Engineer: The target is a response regulator from Hymenobacteraceae, and the sequence may be one domain of it.

Target sequence: MERIKCVLVVDDDHSANFITKKIISRVDCTEEVLVALNGAEALSILQERCVAGSTKPCPQLILLDVKMPVMDGFEFLRNYEMLALEESQKPVIIMLSTSTNPKDLQQAQEFHIGEFLNKPLRVSQLEQLLEKYFNLDPTSTLQESN

Starting minibinder: MAERIDRLADRLLDLLMEAFDKYEEAQRAGDGRAAFYYEQFKRINGVLGYVAPVLKAGLPEEELEREYAFIYRLYREFKRALSQ

A model of the two together, with the target as the first chain:
Amino acid sequence: MERIKCVLVVDDDHSANFITKKIISRVDCTEEVLVALNGAEALSILQERCVAGSTKPCPQLILLDVKMPVMDGFEFLRNYEMLALEESQKPVIIMLSTSTNPKDLQQAQEFHIGEFLNKPLRVSQLEQLLEKYFNLDPTSTLQESN
Amino acid sequence: MAERIDRLADRLLDLLMEAFDKYEEAQRAGDGRAAFYYEQFKRINGVLGYVAPVLKAGLPEEELEREYAFIYRLYREFKRALSQ
Repeated sequence: MERIKCVLVVDDDHSANFITKKIISRVDCTEEVLVALNGAEALSILQERCVAGSTKPCPQLILLDVKMPVMDGFEFLRNYEMLALEESQKPVIIMLSTSTNPKDLQQAQEFHIGEFLNKPLRVSQLEQLLEKYFNLDPTSTLQESN
Repeated sequence: MAERIDRLADRLLDLLMEAFDKYEEAQRAGDGRAAFYYEQFKRINGVLGYVAPVLKAGLPEEELEREYAFIYRLYREFKRALSQ
């Protein structure tokens, strides 16, 4: 499978982060995985990486938890929009929650996110996201080496 | 030994997904076992949370062998529980 360069996981739960990184590793979909423990850390990473002249890739996919201390997922989205990233650098943002309620779903619709999914993220869901947003074939058993 | 523990974590992840799938199916069907599957999901999630620091700690091989044996026993218990 062809790989994207960088995935950013934003979640304050260390067990969830370990599990998500295992799922990402199993799909082998990215060269780098970054972890932020809250929205503020996630913003700091974007501000460092998504600028002209950066030697490190800007995240292309963000897996964003809804509820976190310091800065939650919706607060992150508000601040992220203010960064005004160039369209070519904008990540696909997937929100993850342990449960979905109508208010969270309605609030999520106010932002340009890819999808709102329940935790845990499954291998098949990640494969579907990669195909949908990055045109990567999840069923390929052959990987072309460059 | 750390590689064996990492592979065991992959097997625990398979059980975690199985437990959650069974929970969702049971919940949709009104099956009385929904709570049982969710409990297994929570327990497996907890064991995966335990494995993460074990892999990062740089433990001596003898300690890693003891950790593997402990985690493997839990894996077998979860596998059996989900087969019921």

Every structure and every outcome discussed here is computed by a model; none has been measured in an experiment.

The first design carries a single mutation in the binder, A52L. What does it do?

Analyst: A52L is predicted to impair binding, so the starting design remains the current lead. Binder A52 sits on helix 2, where its small side chain packs against target F18. With leucine there, the model no longer gives a pose it trusts, so the new contacts can't be read. The likely problem is size: leucine is much bulkier than alanine in a spot already filled against F18.

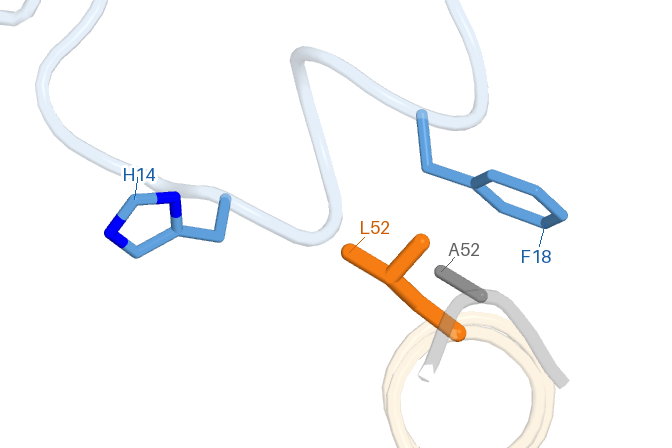
Close-up of A52L near target residues H14 and F18, with the old side chain in gray, the new one in orange and the target in blue. In every panel, a dashed line is a polar contact in that particular model; some don't hold up in repeat predictions, and the text doesn't count them.

Engineer: Next is A9I + L55Q, again on the starting design. How does the pair fare?

Analyst: The predicted effect is strongly negative, and the lead doesn't change. Binder A9 on helix 1 and L55 on helix 2 both pack on target F18 in the lead. Neither replacement can be placed with confidence. Glutamine probably suits this nonpolar contact less well than leucine, and isoleucine adds bulk at position 9, but the two mutations came together and the loss can't be divided between them.

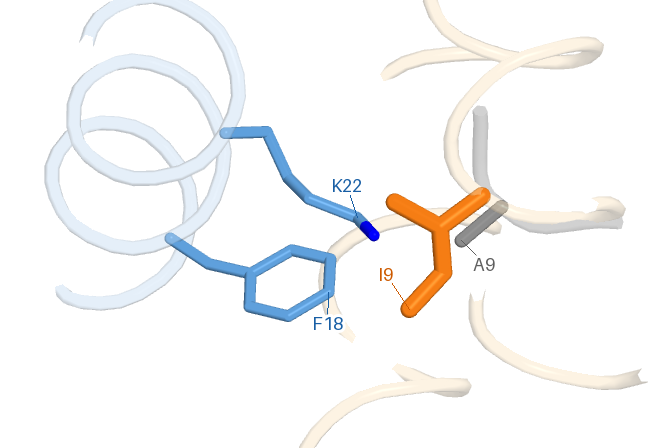
Close-up of A9I near target residues F18 and K22, with the variant laid onto the earlier design's pose.

Engineer: D6W + L55F puts two aromatic residues into the binder. What is the outcome?

Analyst: Predicted binding is reduced, and the starting design stays in front. On helix 1, binder D6 forms a salt bridge with target K22, and its backbone also hydrogen-bonds to K22. L55 packs on F18. The model's placement of the variant is too uncertain to show what replaces these contacts. Tryptophan has no negative charge to offer the lysine, which is a plausible cost, though L55F may contribute too.

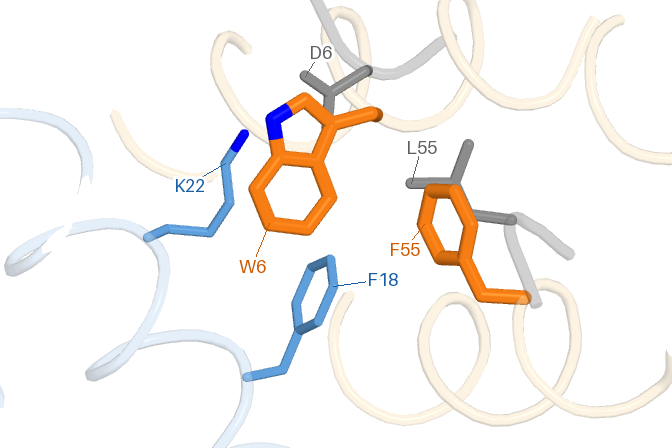
Close-up of D6W and L55F near target residues F18 and K22.

Engineer: Position 6 changes again in D6Y + F41L. Does tyrosine do any better there?

Analyst: No, this design is predicted to be severely damaging, and it is set aside. Tyrosine, like tryptophan, lacks the charge that lets binder D6 pair with target K22. The second mutation touches another contact: F41, on helix 2, packs on target P120, and leucine gives up its aromatic ring. No reliable pose emerges, so the share of each mutation stays unknown.

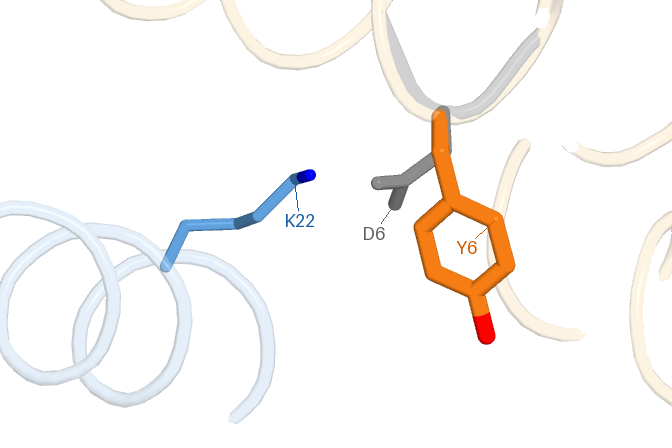
Close-up of D6Y near target residue K22, with the variant laid onto the earlier design's pose.

Engineer: Now F20H + L48I, one mutation on each helix. What happens?

Analyst: The pair is predicted to improve binding and becomes the current lead. Binder F20, on helix 1, packs on target P120. H20 keeps that contact and adds a hydrogen bond to target R122, something phenylalanine's nonpolar side chain can't supply. On helix 2, I48 packs on F18 and I19 just as L48 did. Elsewhere, binder M17 now reaches P120 and R122, and the backbone of N45 hydrogen-bonds to S15. The new polar contact at position 20 may explain part of the gain, but the mutations weren't separated.

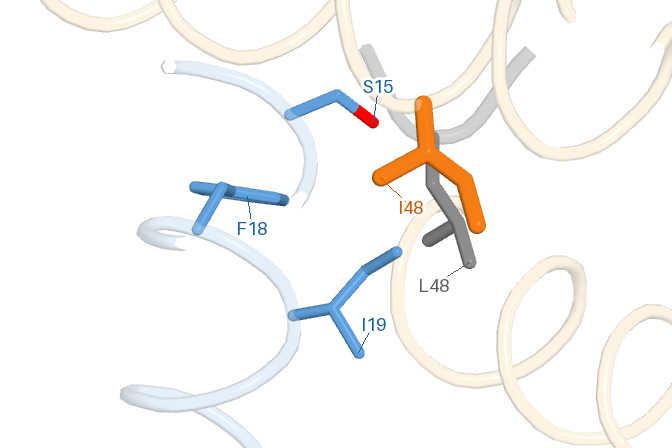
Close-up of L48I near target residues S15, F18 and I19.

Engineer: On that new lead, D10Y + L16V changes two helix 1 positions. What is the result?

Analyst: Predicted binding is reduced, so the F20H + L48I design is kept. In it, binder D10 forms salt bridges with target K22 and R26, packs on K22, and makes a backbone hydrogen bond to R26. L16 packs on I19. In the variant the binder settles in a different pose, and neither Y10 nor V16 holds a lasting contact with the target. Losing an acidic residue that faces two basic ones is a likely factor, with L16V as a possible partner.

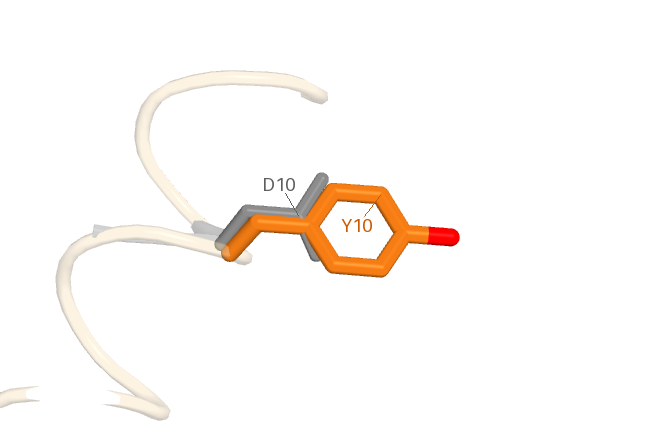
Close-up of D10Y with the old binder laid onto the new pose, where no target residue is close enough to be drawn.

Engineer: What about M17L + P53S?

Analyst: This one is predicted to be advantageous, and it takes over as the current lead. Binder M17, on helix 1, packs on target I23, P120 and R122. L17 keeps P120 and R122 but gives up I23. P53, on helix 2, has no steady contact with the target, and neither does S53. The contacts alone don't explain the improvement, and nothing here shows which mutation matters.

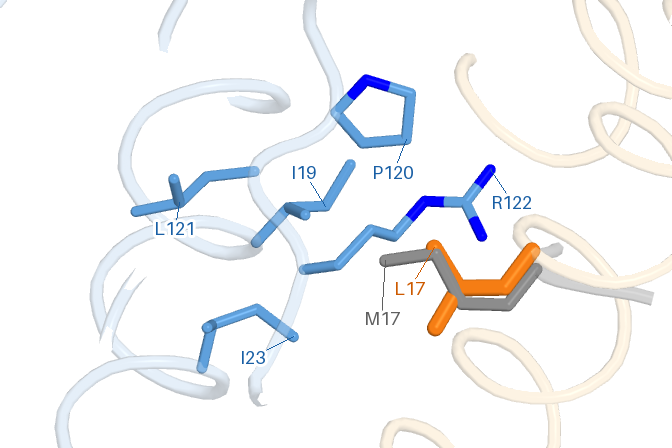
Close-up of M17L near target residues I19, I23, P120, L121 and R122.

Engineer: L13M is a single mutation on helix 1. Both side chains are nonpolar, so is it tolerated?

Analyst: It isn't: L13M is predicted to impair binding by a large margin, and the lead stands. Binder L13 packs on target I19, K22, I23 and R26, and M13 is modelled against the same four residues. The contact list therefore offers no explanation. Because the mutation was made alone, though, the predicted loss does belong to it.

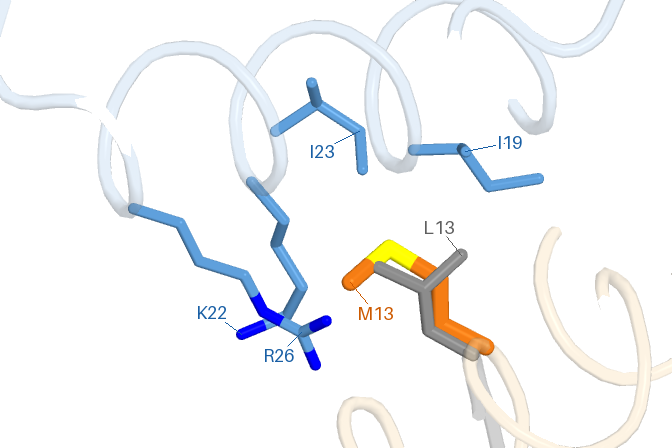
Close-up of L13M near target residues I19, K22, I23 and R26.

Engineer: Position 13 comes up again, this time in D10S + L13Y. What does the model say?

Analyst: The predicted effect is negative, and the M17L + P53S design is still the one to beat. The binder shifts to another pose, in which S10 and Y13 have no stable target contact. Serine is uncharged, so it can't replace the salt bridges from D10 to target K22 and R26. Tyrosine also takes the place of a leucine that packs on four target residues. Either change could be responsible.

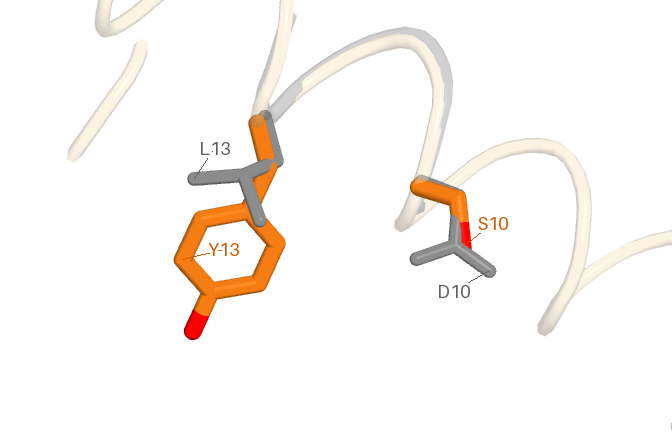
Close-up of L13Y and D10S with the old binder laid onto the new pose, where no target residue is close enough to be drawn.

Engineer: And L16M + L55R, with one mutation on each helix?

Analyst: Binding is predicted to be much weaker, and the design is dropped. In the lead, binder L16 packs on target I19 and L55 packs on F18. Both contacts vanish as the binder moves to a different pose. Arginine brings a positive charge to a place where a nonpolar side chain met F18, a probable mismatch, but L16M can't be cleared of blame.

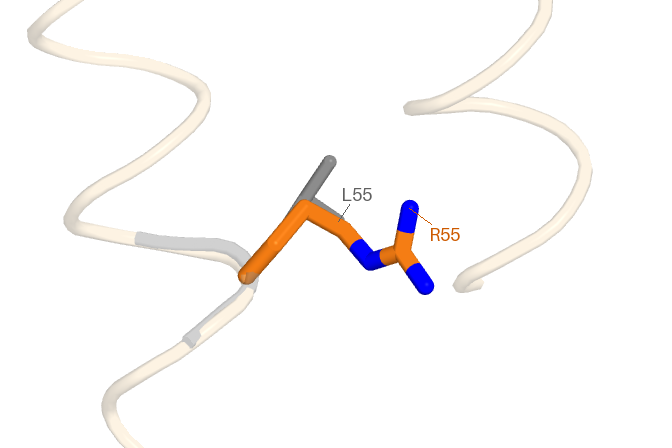
Close-up of L55R with the old binder laid onto the new pose, where no target residue is close enough to be drawn.

Engineer: L13M + L16V combines two mutations that have each appeared before. How does it turn out?

Analyst: It is predicted to be highly damaging, so the lead holds its place. The model offers no dependable pose, which leaves the fate of the contacts to target I19, K22, I23 and R26 open. L13M on its own already gave a large predicted loss in this same lead, so it is enough to account for a poor result. What L16V adds can't be told.

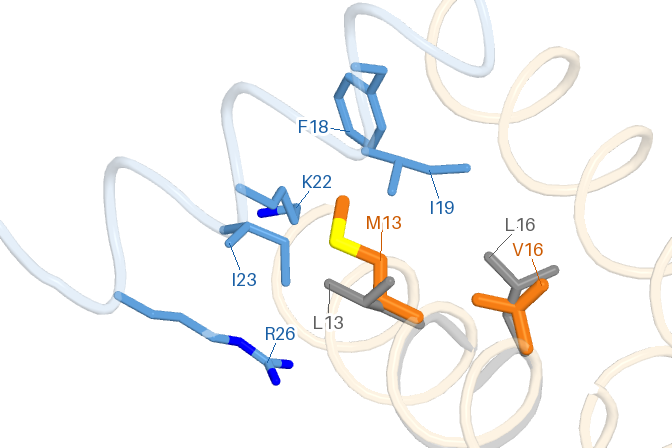
Close-up of L13M and L16V near target residues F18, I19, K22, I23 and R26, with the variant laid onto the earlier design's pose.

Engineer: Position 16 now changes alone, with L16Y. What does the larger aromatic residue do?

Analyst: L16Y is predicted to improve binding and becomes the current lead. Binder L16 packs on target I19 only, while Y16 packs on both I19 and P120. The backbone of D6 also regains a hydrogen bond to K22. Tyrosine's larger aromatic side chain probably helps by covering more nonpolar surface, and as a single mutation it earns the credit.

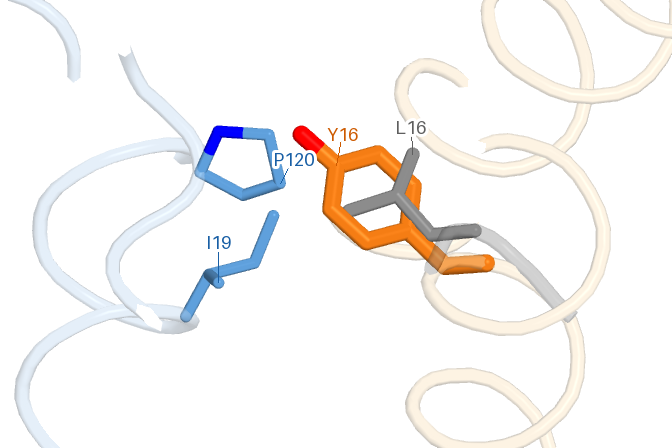
Close-up of L16Y near target residues I19 and P120.

Engineer: H20F + A52E restores the starting residue at position 20 and puts an acid at position 52. What follows?

Analyst: Predicted binding is sharply reduced, and the L16Y design remains the lead. F20 still packs on target P120 but loses the hydrogen bond that H20 makes to R122. E52 stays against F18, as A52 did, though a charged side chain is a doubtful match for that nonpolar ring. Binder D10 also loses its salt bridge with R26. The pair can't be untangled.

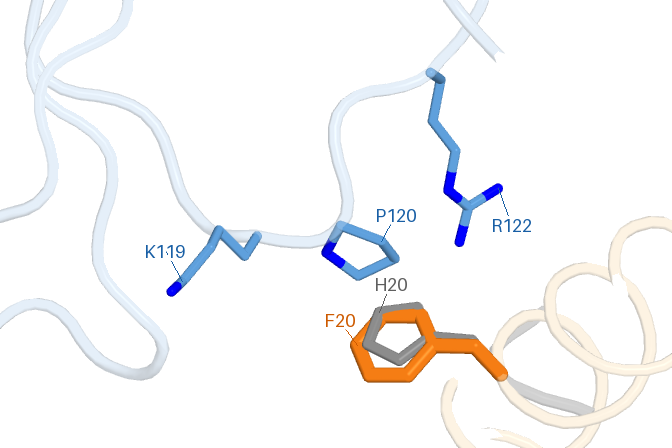
Close-up of H20F near target residues K119, P120 and R122.

Engineer: L17V + I48M swaps nonpolar residues for other nonpolar residues. Is that neutral?

Analyst: No, it is predicted to impair binding, and the lead is unchanged. V17 keeps its contact with target R122 but no longer touches P120, perhaps because valine is smaller than leucine. M48 packs on F18 and I19, as I48 did. Elsewhere, binder V51 gains a contact with F18 while D10 stops packing on K22. The lost P120 contact is a reasonable suspect, not a proven one.

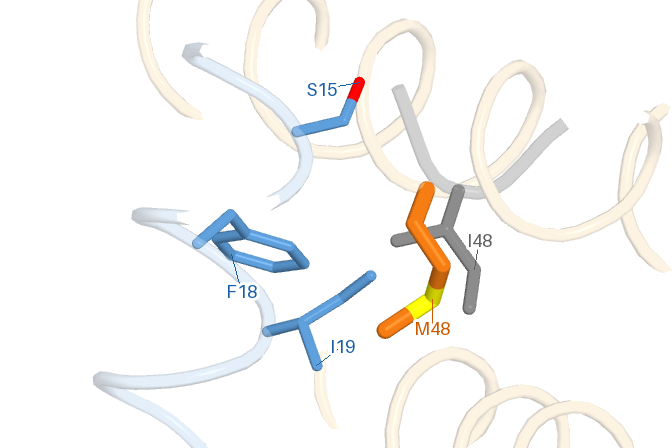
Close-up of I48M near target residues S15, F18 and I19.

Engineer: N45E + I48L brings back the original leucine at position 48 and places an acid near target D13. Which way does it go?

Analyst: The predicted effect is positive, and this is the new current lead. On helix 2, E45 keeps the backbone hydrogen bond to target S15 that N45 made, although its negative charge lies close to D13, which is normally unfavorable. L48 packs on F18 and I19, as I48 did, and binder V51 now packs on F18 too. That extra nonpolar contact may help, but the contacts don't settle which mutation drives the gain.

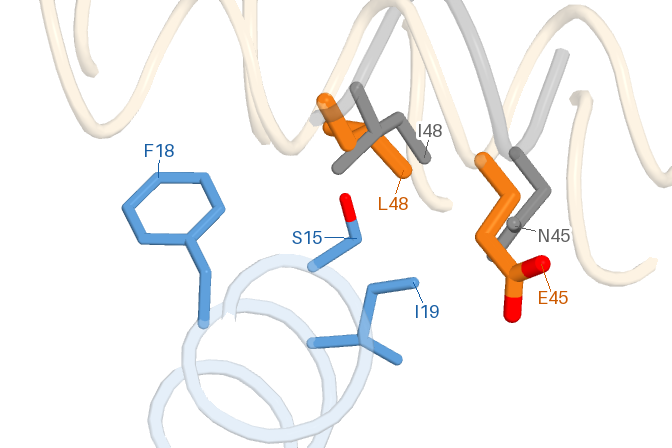
Close-up of I48L and N45E near target residues S15, F18 and I19.

Engineer: A9L + E45F removes that like-charge pair and enlarges position 9. Does it help?

Analyst: It doesn't; the design is predicted to bind far less well, and the lead stays. F45 packs on target D13, S15, A16 and I19, but the backbone hydrogen bond to S15 is gone. L9 packs on F18 and K22, where A9 touched F18 alone. Meanwhile, binder D6 loses its backbone hydrogen bond to K22, and D10 loses both its packing and its salt bridge there. More nonpolar contact may not repay those polar losses.

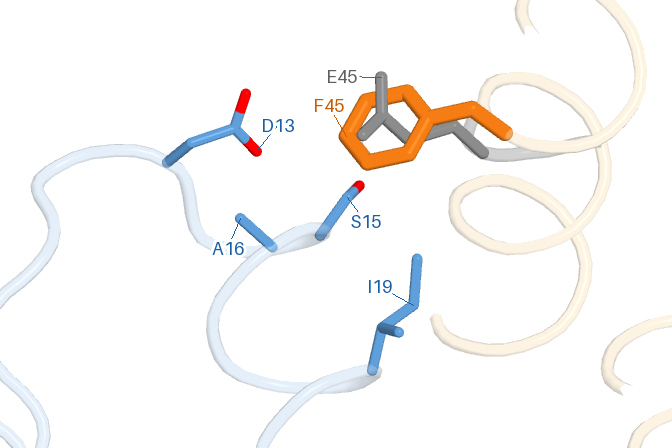
Close-up of E45F near target residues D13, S15, A16 and I19.

Engineer: And D14P + D21I, both on helix 1?

Analyst: This pair is predicted to be severely damaging and isn't carried forward. Binder D14 forms a salt bridge with target R26, and P14 keeps only a marginal contact. D21 forms one with R122, and I21 merely packs on it. D10 loses its salt bridge and backbone hydrogen bond to R26, and L17 loses R122. Removing two acids that face arginines is a likely cost, and proline tends to disrupt helices.

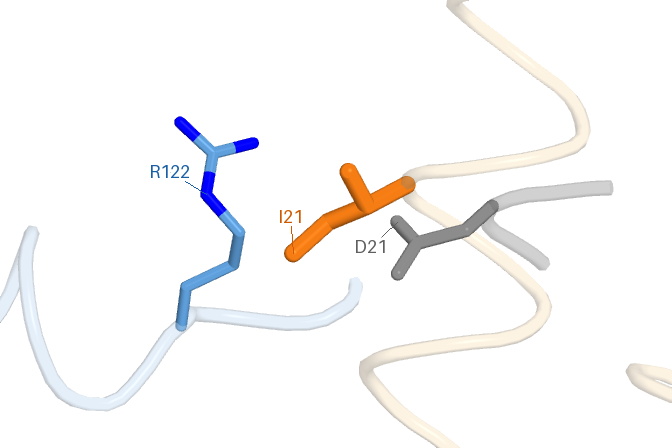
Close-up of D21I near target residue R122.

Engineer: That was the last design. Which one finishes in front?

Analyst: The N45E + I48L design does, with a large predicted improvement over the start. It differs from the starting binder by L16Y, M17L, F20H, N45E and P53S; position 48 is back to leucine.

Final minibinder: MAERIDRLADRLLDLYLEAHDKYEEAQRAGDGRAAFYYEQFKRIEGVLGYVASVLKAGLPEEELEREYAFIYRLYREFKRALSQ

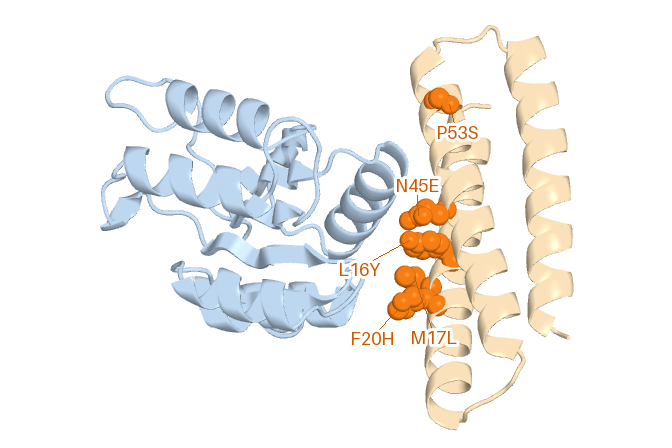
The whole final complex, with the target in pale blue, the binder in pale orange and the side chains that differ from the start shown as orange spheres.

Engineer: So what does this target want from a binder?

Analyst: The predictions favor acidic residues on helix 1 facing the target's basic patch: D6 and D10 toward K22, D10 and D14 toward R26, and D21 toward R122. Every design that replaced one of them lost ground, though always alongside a second mutation.

Between those acids, the predictions favor nonpolar packing. Position 13 wants leucine, since methionine alone is predicted to be very costly. Position 16 favors tyrosine, which reaches I19 and P120. Leucine at 17 and histidine at 20, which meets both P120 and R122, appear in improved designs, but each arrived with a partner.

On helix 2, F18 calls for a close, nonpolar fit. Position 52 is best kept as alanine, because leucine alone is predicted to hurt. Alanine at 9, leucine at 55 and phenylalanine at 41, which packs on P120, also look worth keeping, though their replacements were tested only in pairs. At 48, leucine and isoleucine both appear in improved designs. Glutamate at 45 is accepted despite nearby D13, for reasons that remain unclear.

What to avoid, then, is losing the acids, adding bulk at the alanines, or putting charge against F18. Similar contacts are no guarantee either, as L13M shows.